The starting design was a small helical binder set against a RidA family protein from the Telluria group.

Target sequence: MLRSVVMLAVLGLAAHSAQAEAIRKANPPSVPKPVAAYSHVAVVPPGTRLLYLAGQVGNRADGTVPATIEEQAVQALENIRLILAAEGAGPEDIVKLTFYAAAKPTDMAKIGAKRAQMLGKSPPPPSTWVYVSGLASPQYLIEVEAIAAVPDKAPTR

Starting binder: GDDDDDDLSDLSKEELEFIRDYIKAVIEYKKEQGKDDDDELEIILDDLETGKLTKEQLWNFFLQ

Modelled complex:
Amino acid sequence: MLRSVVMLAVLGLAAHSAQAEAIRKANPPSVPKPVAAYSHVAVVPPGTRLLYLAGQVGNRADGTVPATIEEQAVQALENIRLILAAEGAGPEDIVKLTFYAAAKPTDMAKIGAKRAQMLGKSPPPPSTWVYVSGLASPQYLIEVEAIAAVPDKAPTR
Amino acid sequence: GDDDDDDLSDLSKEELEFIRDYIKAVIEYKKEQGKDDDDELEIILDDLETGKLTKEQLWNFFLQ
Repeated sequence: MLRSVVMLAVLGLAAHSAQAEAIRKANPPSVPKPVAAYSHVAVVPPGTRLLYLAGQVGNRADGTVPATIEEQAVQALENIRLILAAEGAGPEDIVKLTFYAAAKPTDMAKIGAKRAQMLGKSPPPPSTWVYVSGLASPQYLIEVEAIAAVPDKAPTR
Repeated sequence: GDDDDDDLSDLSKEELEFIRDYIKAVIEYKKEQGKDDDDELEIILDDLETGKLTKEQLWNFFLQ
């Protein structure tokens, strides 16, 4: 009776469920260390829904705009938080922040406090700060753009 | 701790706690990345807890 020796190793299916892999934020060791509190890269796993937020200026719900760039930045970050919440997301889901500043802040403390409040214990996302000659209207002194990623199972149906 | 214009006295206690907790989280994150040969974050945390942290140090922490 001939025994067939089947190489059962032929079909090494790495059928790993990519299910629920978290966003990985990292600083590759081959890259010079970040010069501030950010990550070099955020790696978004498959099966996530990407959220591209419009750039946020410092407008309040009543349409008013604070006078200072510091107050405008705090409000712009709050507006990002509100958009994320409406999509069932939080600041921990942010994978990129970009700040477009039409003026130099004299004081980072309030802006830093707002960023810290939002990010909590989450690893800091990749971040860019640039100065620009102007925004869509001269009253706007800063615009903040966010990209976020959430698991594909969106809330509600 | 000094009472000059460079201190953080214009922040509420809650805002200072957010910053402190965030600095701690960044320190822990860097330890998990296996890259903790830079003591500057520990100095920043100690300066915050002793009332010595300046607005310039916060600027460099967030924007450098």

The binder's second and fourth helices lay against the target helix around A109 to L119 and its neighboring loops. Binder E15 and K55 formed salt bridges with target K110 and D107, while Y29 reached target K25, A26 and S39. All structures and binding outcomes here were computed, not measured. Below, residues belong to the binder unless marked as the target's.

## Design 1: position 7

Summary for D7→V: a large predicted improvement, making this the current lead. In the first helix, aspartate had made no steady contact, and valine only grazed target D107. However, L8 and S9 now engaged that residue, though K55 lost its salt bridge. Removing negative charge near an acidic target residue may have helped.

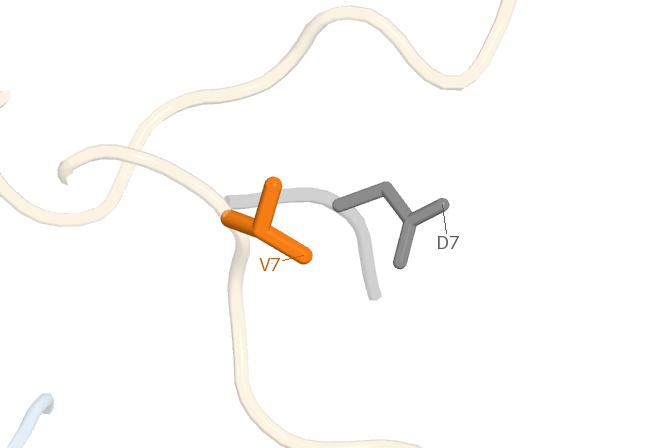
D7→V, with no target residue near enough to draw; close-ups show old side chains in gray, new ones in orange and target residues in blue. These views use one predicted model apiece and draw its polar contacts as dashes; the text counts only contacts that most of the models share.

## Design 2: positions 51 and 64

G51→I with Q64→H seemed unfavorable to predicted binding. Terminal glutamine had brushed target V35 and A36, whereas histidine packed against target Y38 and hydrogen-bonded through its backbone to target S127 and T128. Loop position 51 made no steady contact either way, but L58 and W59 each lost some packing.

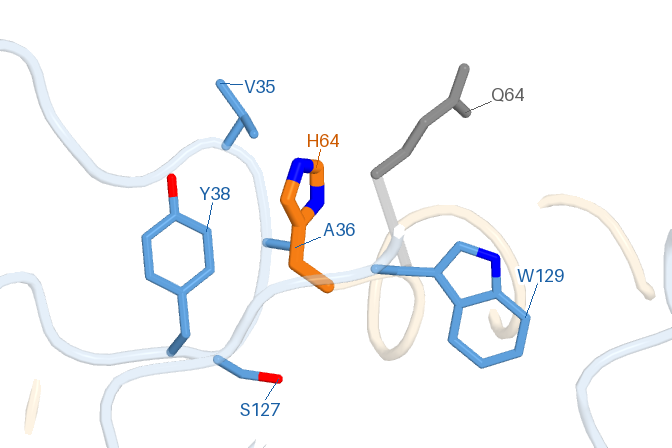
Q64→H near target V35, A36, Y38, S127 and W129, with the old binder overlaid on the new pose.

## Design 3: positions 25 and 64

With A25→V and Q64→H, the binder was predicted to outperform the current lead, and replaced it. Valine kept alanine's contact with target K121, histidine again reached target Y38 and S127, and Y22 gained contacts with target G120 and S122. Either swap could have contributed.

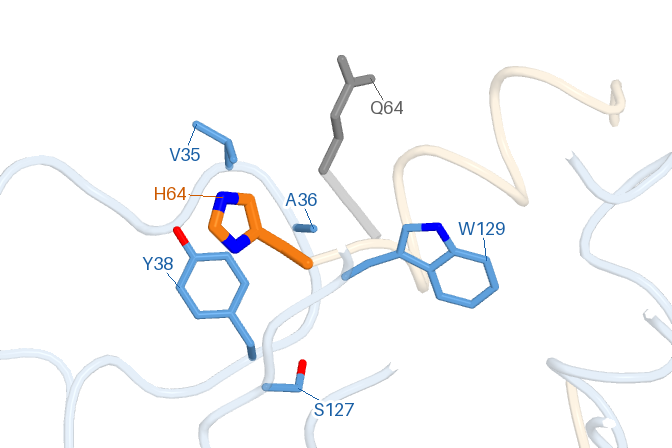
Q64→H beside target V35, A36, Y38, S127 and W129, with the old binder superimposed.

## Design 4: positions 26 and 55

The V26→Y and K55→M changes seemed to hurt predicted binding. Tyrosine kept valine's packing against target A37 and P124 and added a hydrogen bond to the target A36 backbone. Methionine reached target M108 but removed a positive charge beside target D107, perhaps offsetting the added contacts.

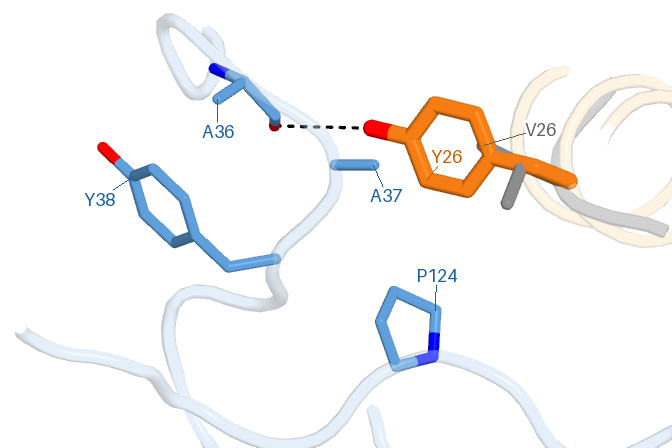
V26→Y among target A36, A37, Y38 and P124.

## Design 5: positions 18 and 25

Summary for F18→I with V25→Q: a large predicted setback. These second-helix residues had rested against target A116, Q117 and K121. The new binder could not be placed reliably, so contacts offered no explanation.

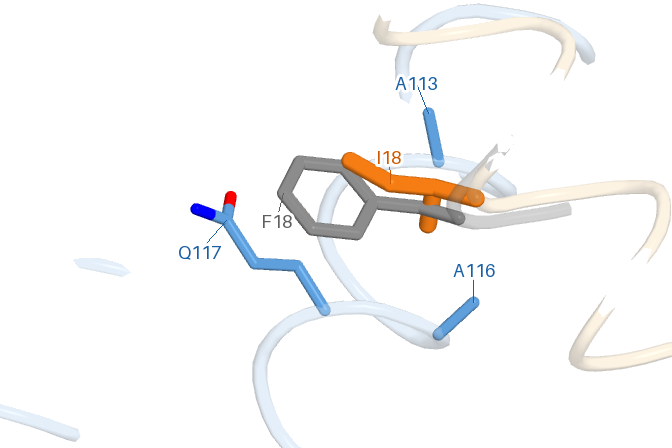
F18→I with target A113, A116 and Q117.

## Design 6: position 11

L11→F, placed in the current lead, seemed strongly unfavorable to predicted binding. This loop leucine had packed against target A109 and K110; phenylalanine kept only the former, and V26, K55 and W59 also lost contacts. The rigid ring probably fitted poorly against the target helix.

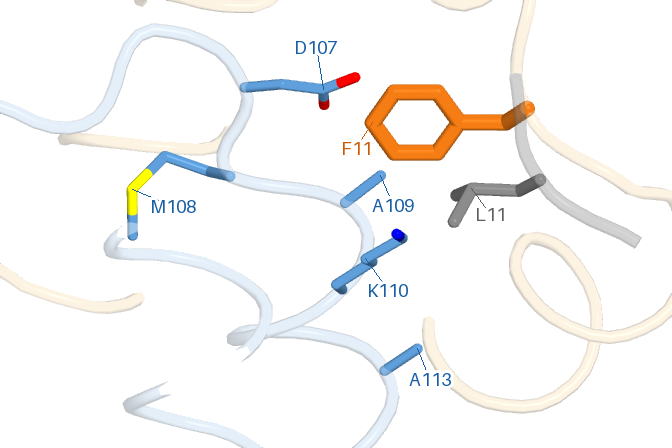
L11→F near target D107, M108, A109, K110 and A113.

## Design 7: positions 18 and 29

The binder carrying F18→M and Y29→H was predicted to underperform the current lead. Methionine lost target A116. Histidine kept the hydrogen bond to target S39 but lost target P124 and the bonds to the target K25 and A26 backbone, plausibly because it is shorter than tyrosine.

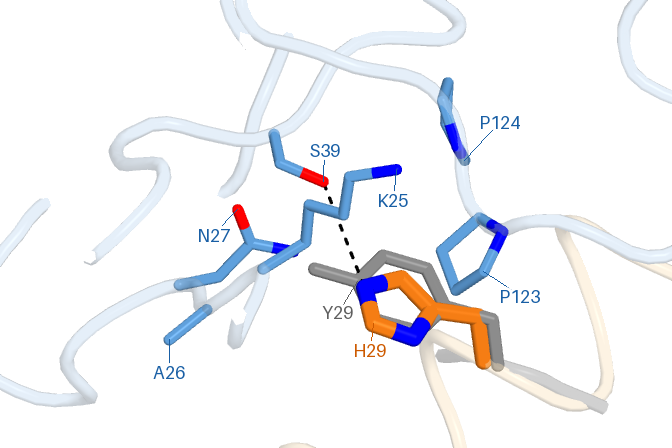
Y29→H with target K25, A26, N27, S39, P123 and P124.

## Design 8: positions 9, 11, 18 and 29

Together, S9→Q, L11→N, F18→H and Y29→T seemed to hurt predicted binding badly. Glutamine lost serine's hydrogen bonds to target D107, although asparagine made one while giving up target K110. Histidine traded target A116 for A113. Threonine retained only target P123 from tyrosine's broad network. No single swap could be blamed.

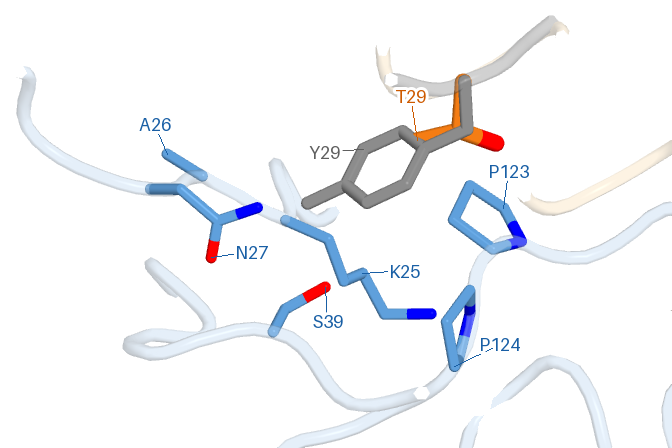
Y29→T with target K25, A26, N27, S39, P123 and P124.

## Design 9: positions 58 and 59

Summary for L58→R with W59→M: a predicted setback. In the fourth helix, arginine gained a salt bridge to target D107 but lost target M108. Tryptophan had covered target K104, P105, M108 and Y131, of which methionine kept only M108. The new charge pair apparently could not repay the lost packing.

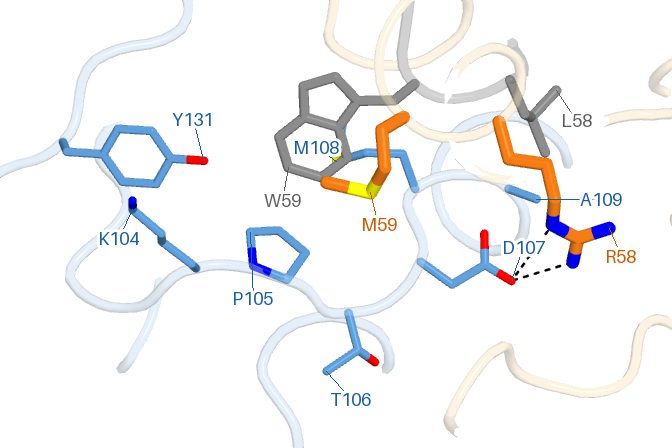
W59→M and L58→R near target K104 through A109 and Y131.

## Design 10: positions 9 and 62

S9→T with F62→L appeared unfavorable to predicted binding. Threonine lost the hydrogen bonds to target D107. Leucine still touched target G112 but lost phenylalanine's packing and backbone hydrogen bond with target R115. Glycine leaves room on a helix surface, which a ring may fill better.

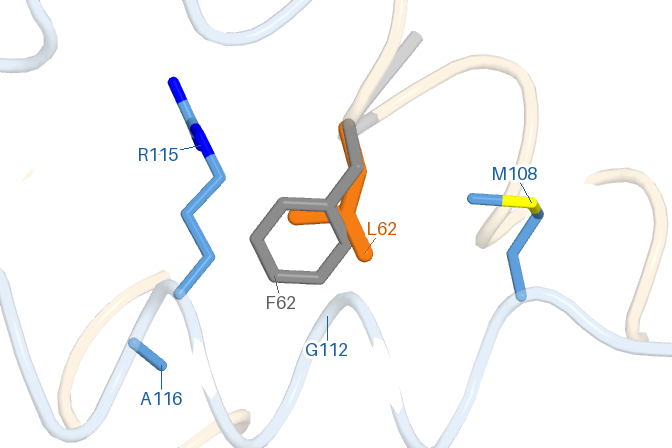
F62→L near target M108, G112, R115 and A116.

## Design 11: position 63

L63→A was predicted to outperform the current lead and was carried forward. Leucine had leaned on target W129, whereas alanine packed against target M108. The smaller side chain may have let the binder's tail settle more comfortably.

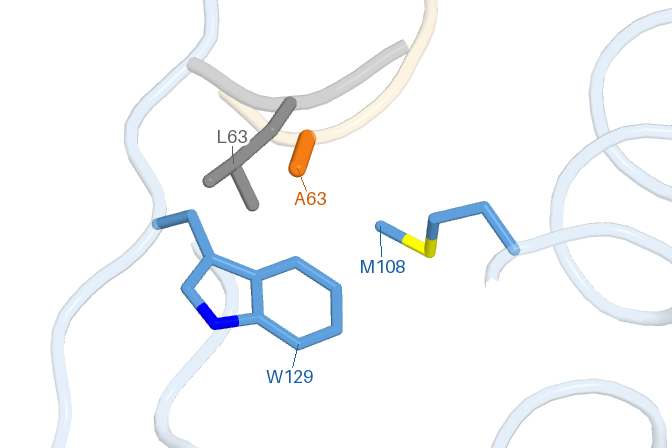
L63→A with target M108 and W129.

## Design 12: positions 16, 29, 53 and 59

The L16→I, Y29→F, L53→P and W59→Y changes seemed to hurt predicted binding. Positions 16 and 53 made no steady target contact. Phenylalanine, lacking tyrosine's hydroxyl, lost the hydrogen bonds to target K25, A26 and S39. Y59 bonded to target Y131 but lost target P105 and D107. Either aromatic swap might have been costly.

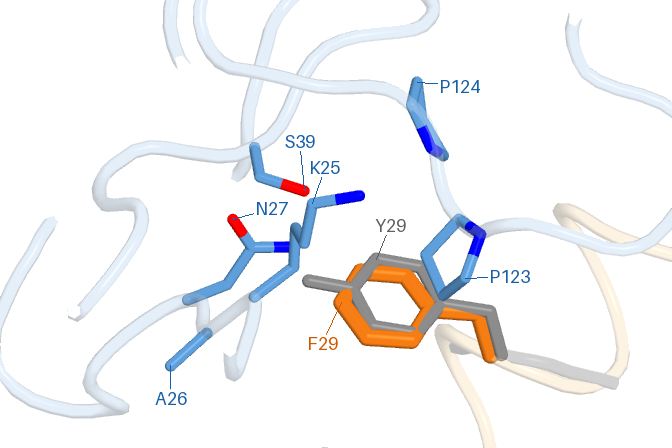
Y29→F with target K25, A26, N27, S39, P123 and P124.

## Design 13: positions 22 and 61

Summary for Y22→N with F61→Y: a predicted setback. Y22 had spanned target A116, L119, G120, S122 and P124, while asparagine reached only the first. Y61 preserved phenylalanine's packing and backbone hydrogen bond with target A37, making position 22 the likelier cause.

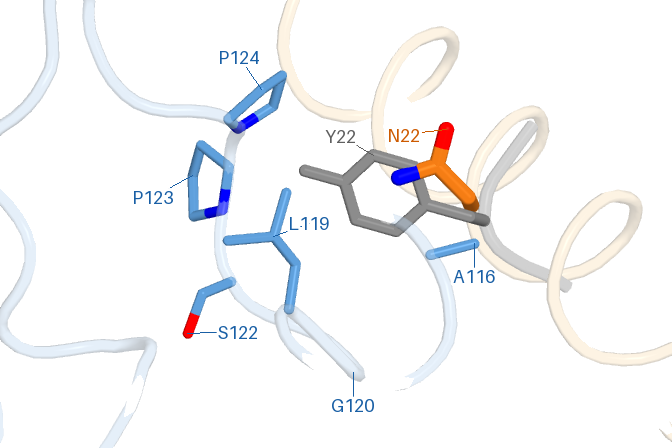
Y22→N near target A116, L119, G120, S122, P123 and P124.

## Design 14: positions 16, 18, 36 and 44

L16→I, F18→D, D36→E and I44→L together seemed favorable to predicted binding, and this became the current lead. Only position 18 touched the target steadily, with aspartate keeping target Q117 but losing A116. Elsewhere, V7 packed against target D107 and H64 gained a backbone hydrogen bond to target R115. The gain could not be assigned to one swap, but a ring at 18 appeared dispensable.

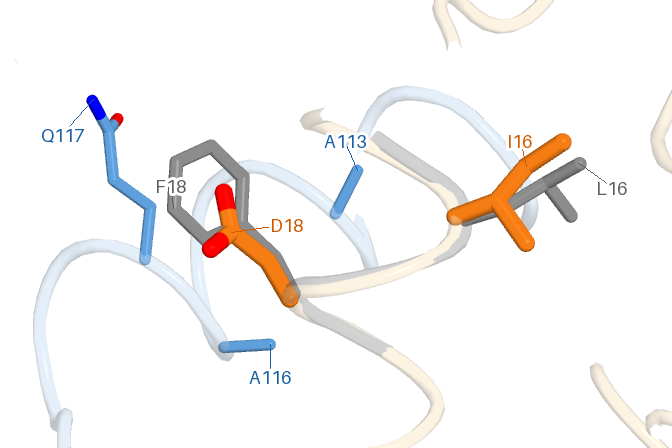
F18→D and L16→I with target A113, A116 and Q117.

## Design 15: position 51

With G51→I alone, the binder was predicted to fall far short of the current lead. Neither residue made steady target contact, and the loss of Y22 packing against target P124 explained little. Glycine may permit a loop shape that branched isoleucine resists, which could also account for design 2.

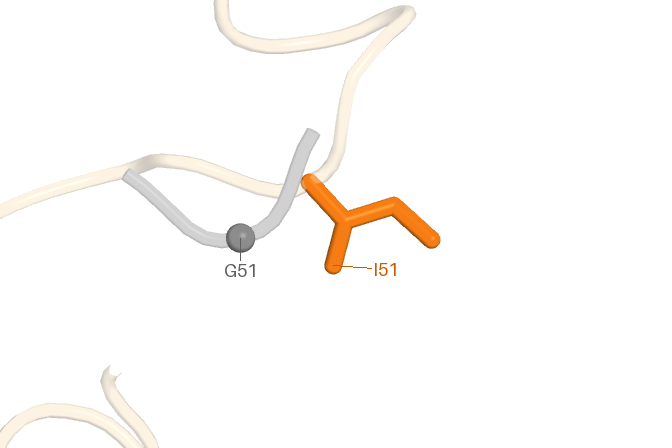
G51→I, with no target residue near enough to draw.

## Design 16: positions 11, 30, 55 and 61

The L11→M, K30→G, K55→E and F61→N changes seemed to hurt predicted binding severely. No reliable pose emerged, so any explanation was tentative. Glutamate put negative charge where lysine had met target D107, asparagine removed the ring beside target A37, and glycine may have loosened the second helix.

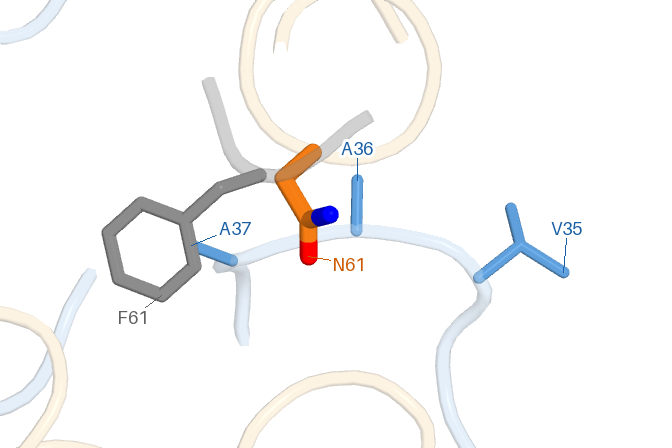
F61→N with target V35, A36 and A37.

## Design 17: position 40

Summary for E40→D: a neutral change in predicted binding, so the current lead stayed. This third-helix position kept its charge and made no steady target contact in either form.

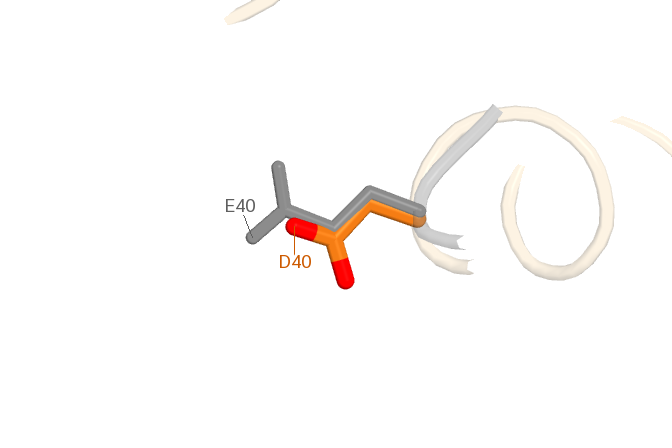
E40→D, with no target residue near enough to draw.

## Design 18: position 15

E15→G seemed inconsequential for predicted binding and was not kept. Glycine gave up the salt bridge to target K110 and only grazed target A113, which L11 now packed against. The salt bridge may have contributed little, or the new packing may have compensated.

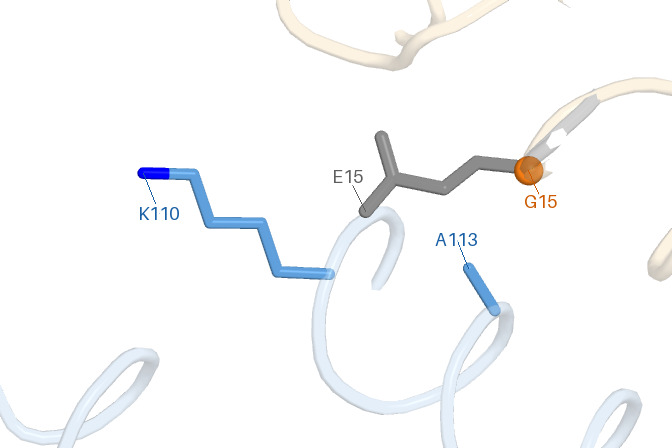
E15→G with target K110 and A113.

## What the target wants

Design 14 was the best overall, predicted to bind far better than the start, with a confidently modelled interface. It carried D7→V, L16→I, F18→D, A25→V, D36→E, I44→L, L63→A and Q64→H.

Final binder: GDDDDDVLSDLSKEEIEDIRDYIKVVIEYKKEQGKEDDDELEILLDDLETGKLTKEQLWNFFAH

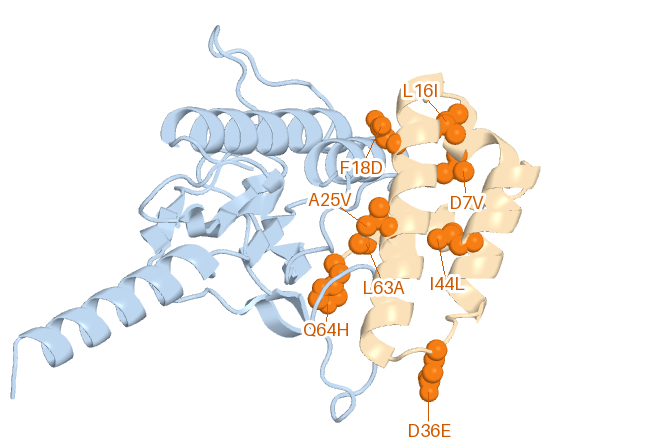
The final complex, with the target pale blue, the binder pale orange and side chains that differ from the start as orange spheres.

The predictions favor large aromatics on the two main binder helices: Y22 across target A116 to P124, Y29 hydrogen-bonding to target K25, A26 and S39, W59 over target K104 to M108, and F62 against target G112 and R115. F61 adds a backbone link to target A37. These positions were changed only alongside others, so their individual importance is inferred.

Single swaps give firmer guidance, favoring valine over aspartate at 7, leucine over phenylalanine at 11, alanine over leucine at 63, and glycine over isoleucine at 51. Histidine at 64 is a reasonable partner for target Y38 and S127, while positions 15, 18 and 40 appear more forgiving. The predictions argue against shrinking the main aromatics, adding bulk at 11 or 51 and, more tentatively, placing acidic side chains near target D107.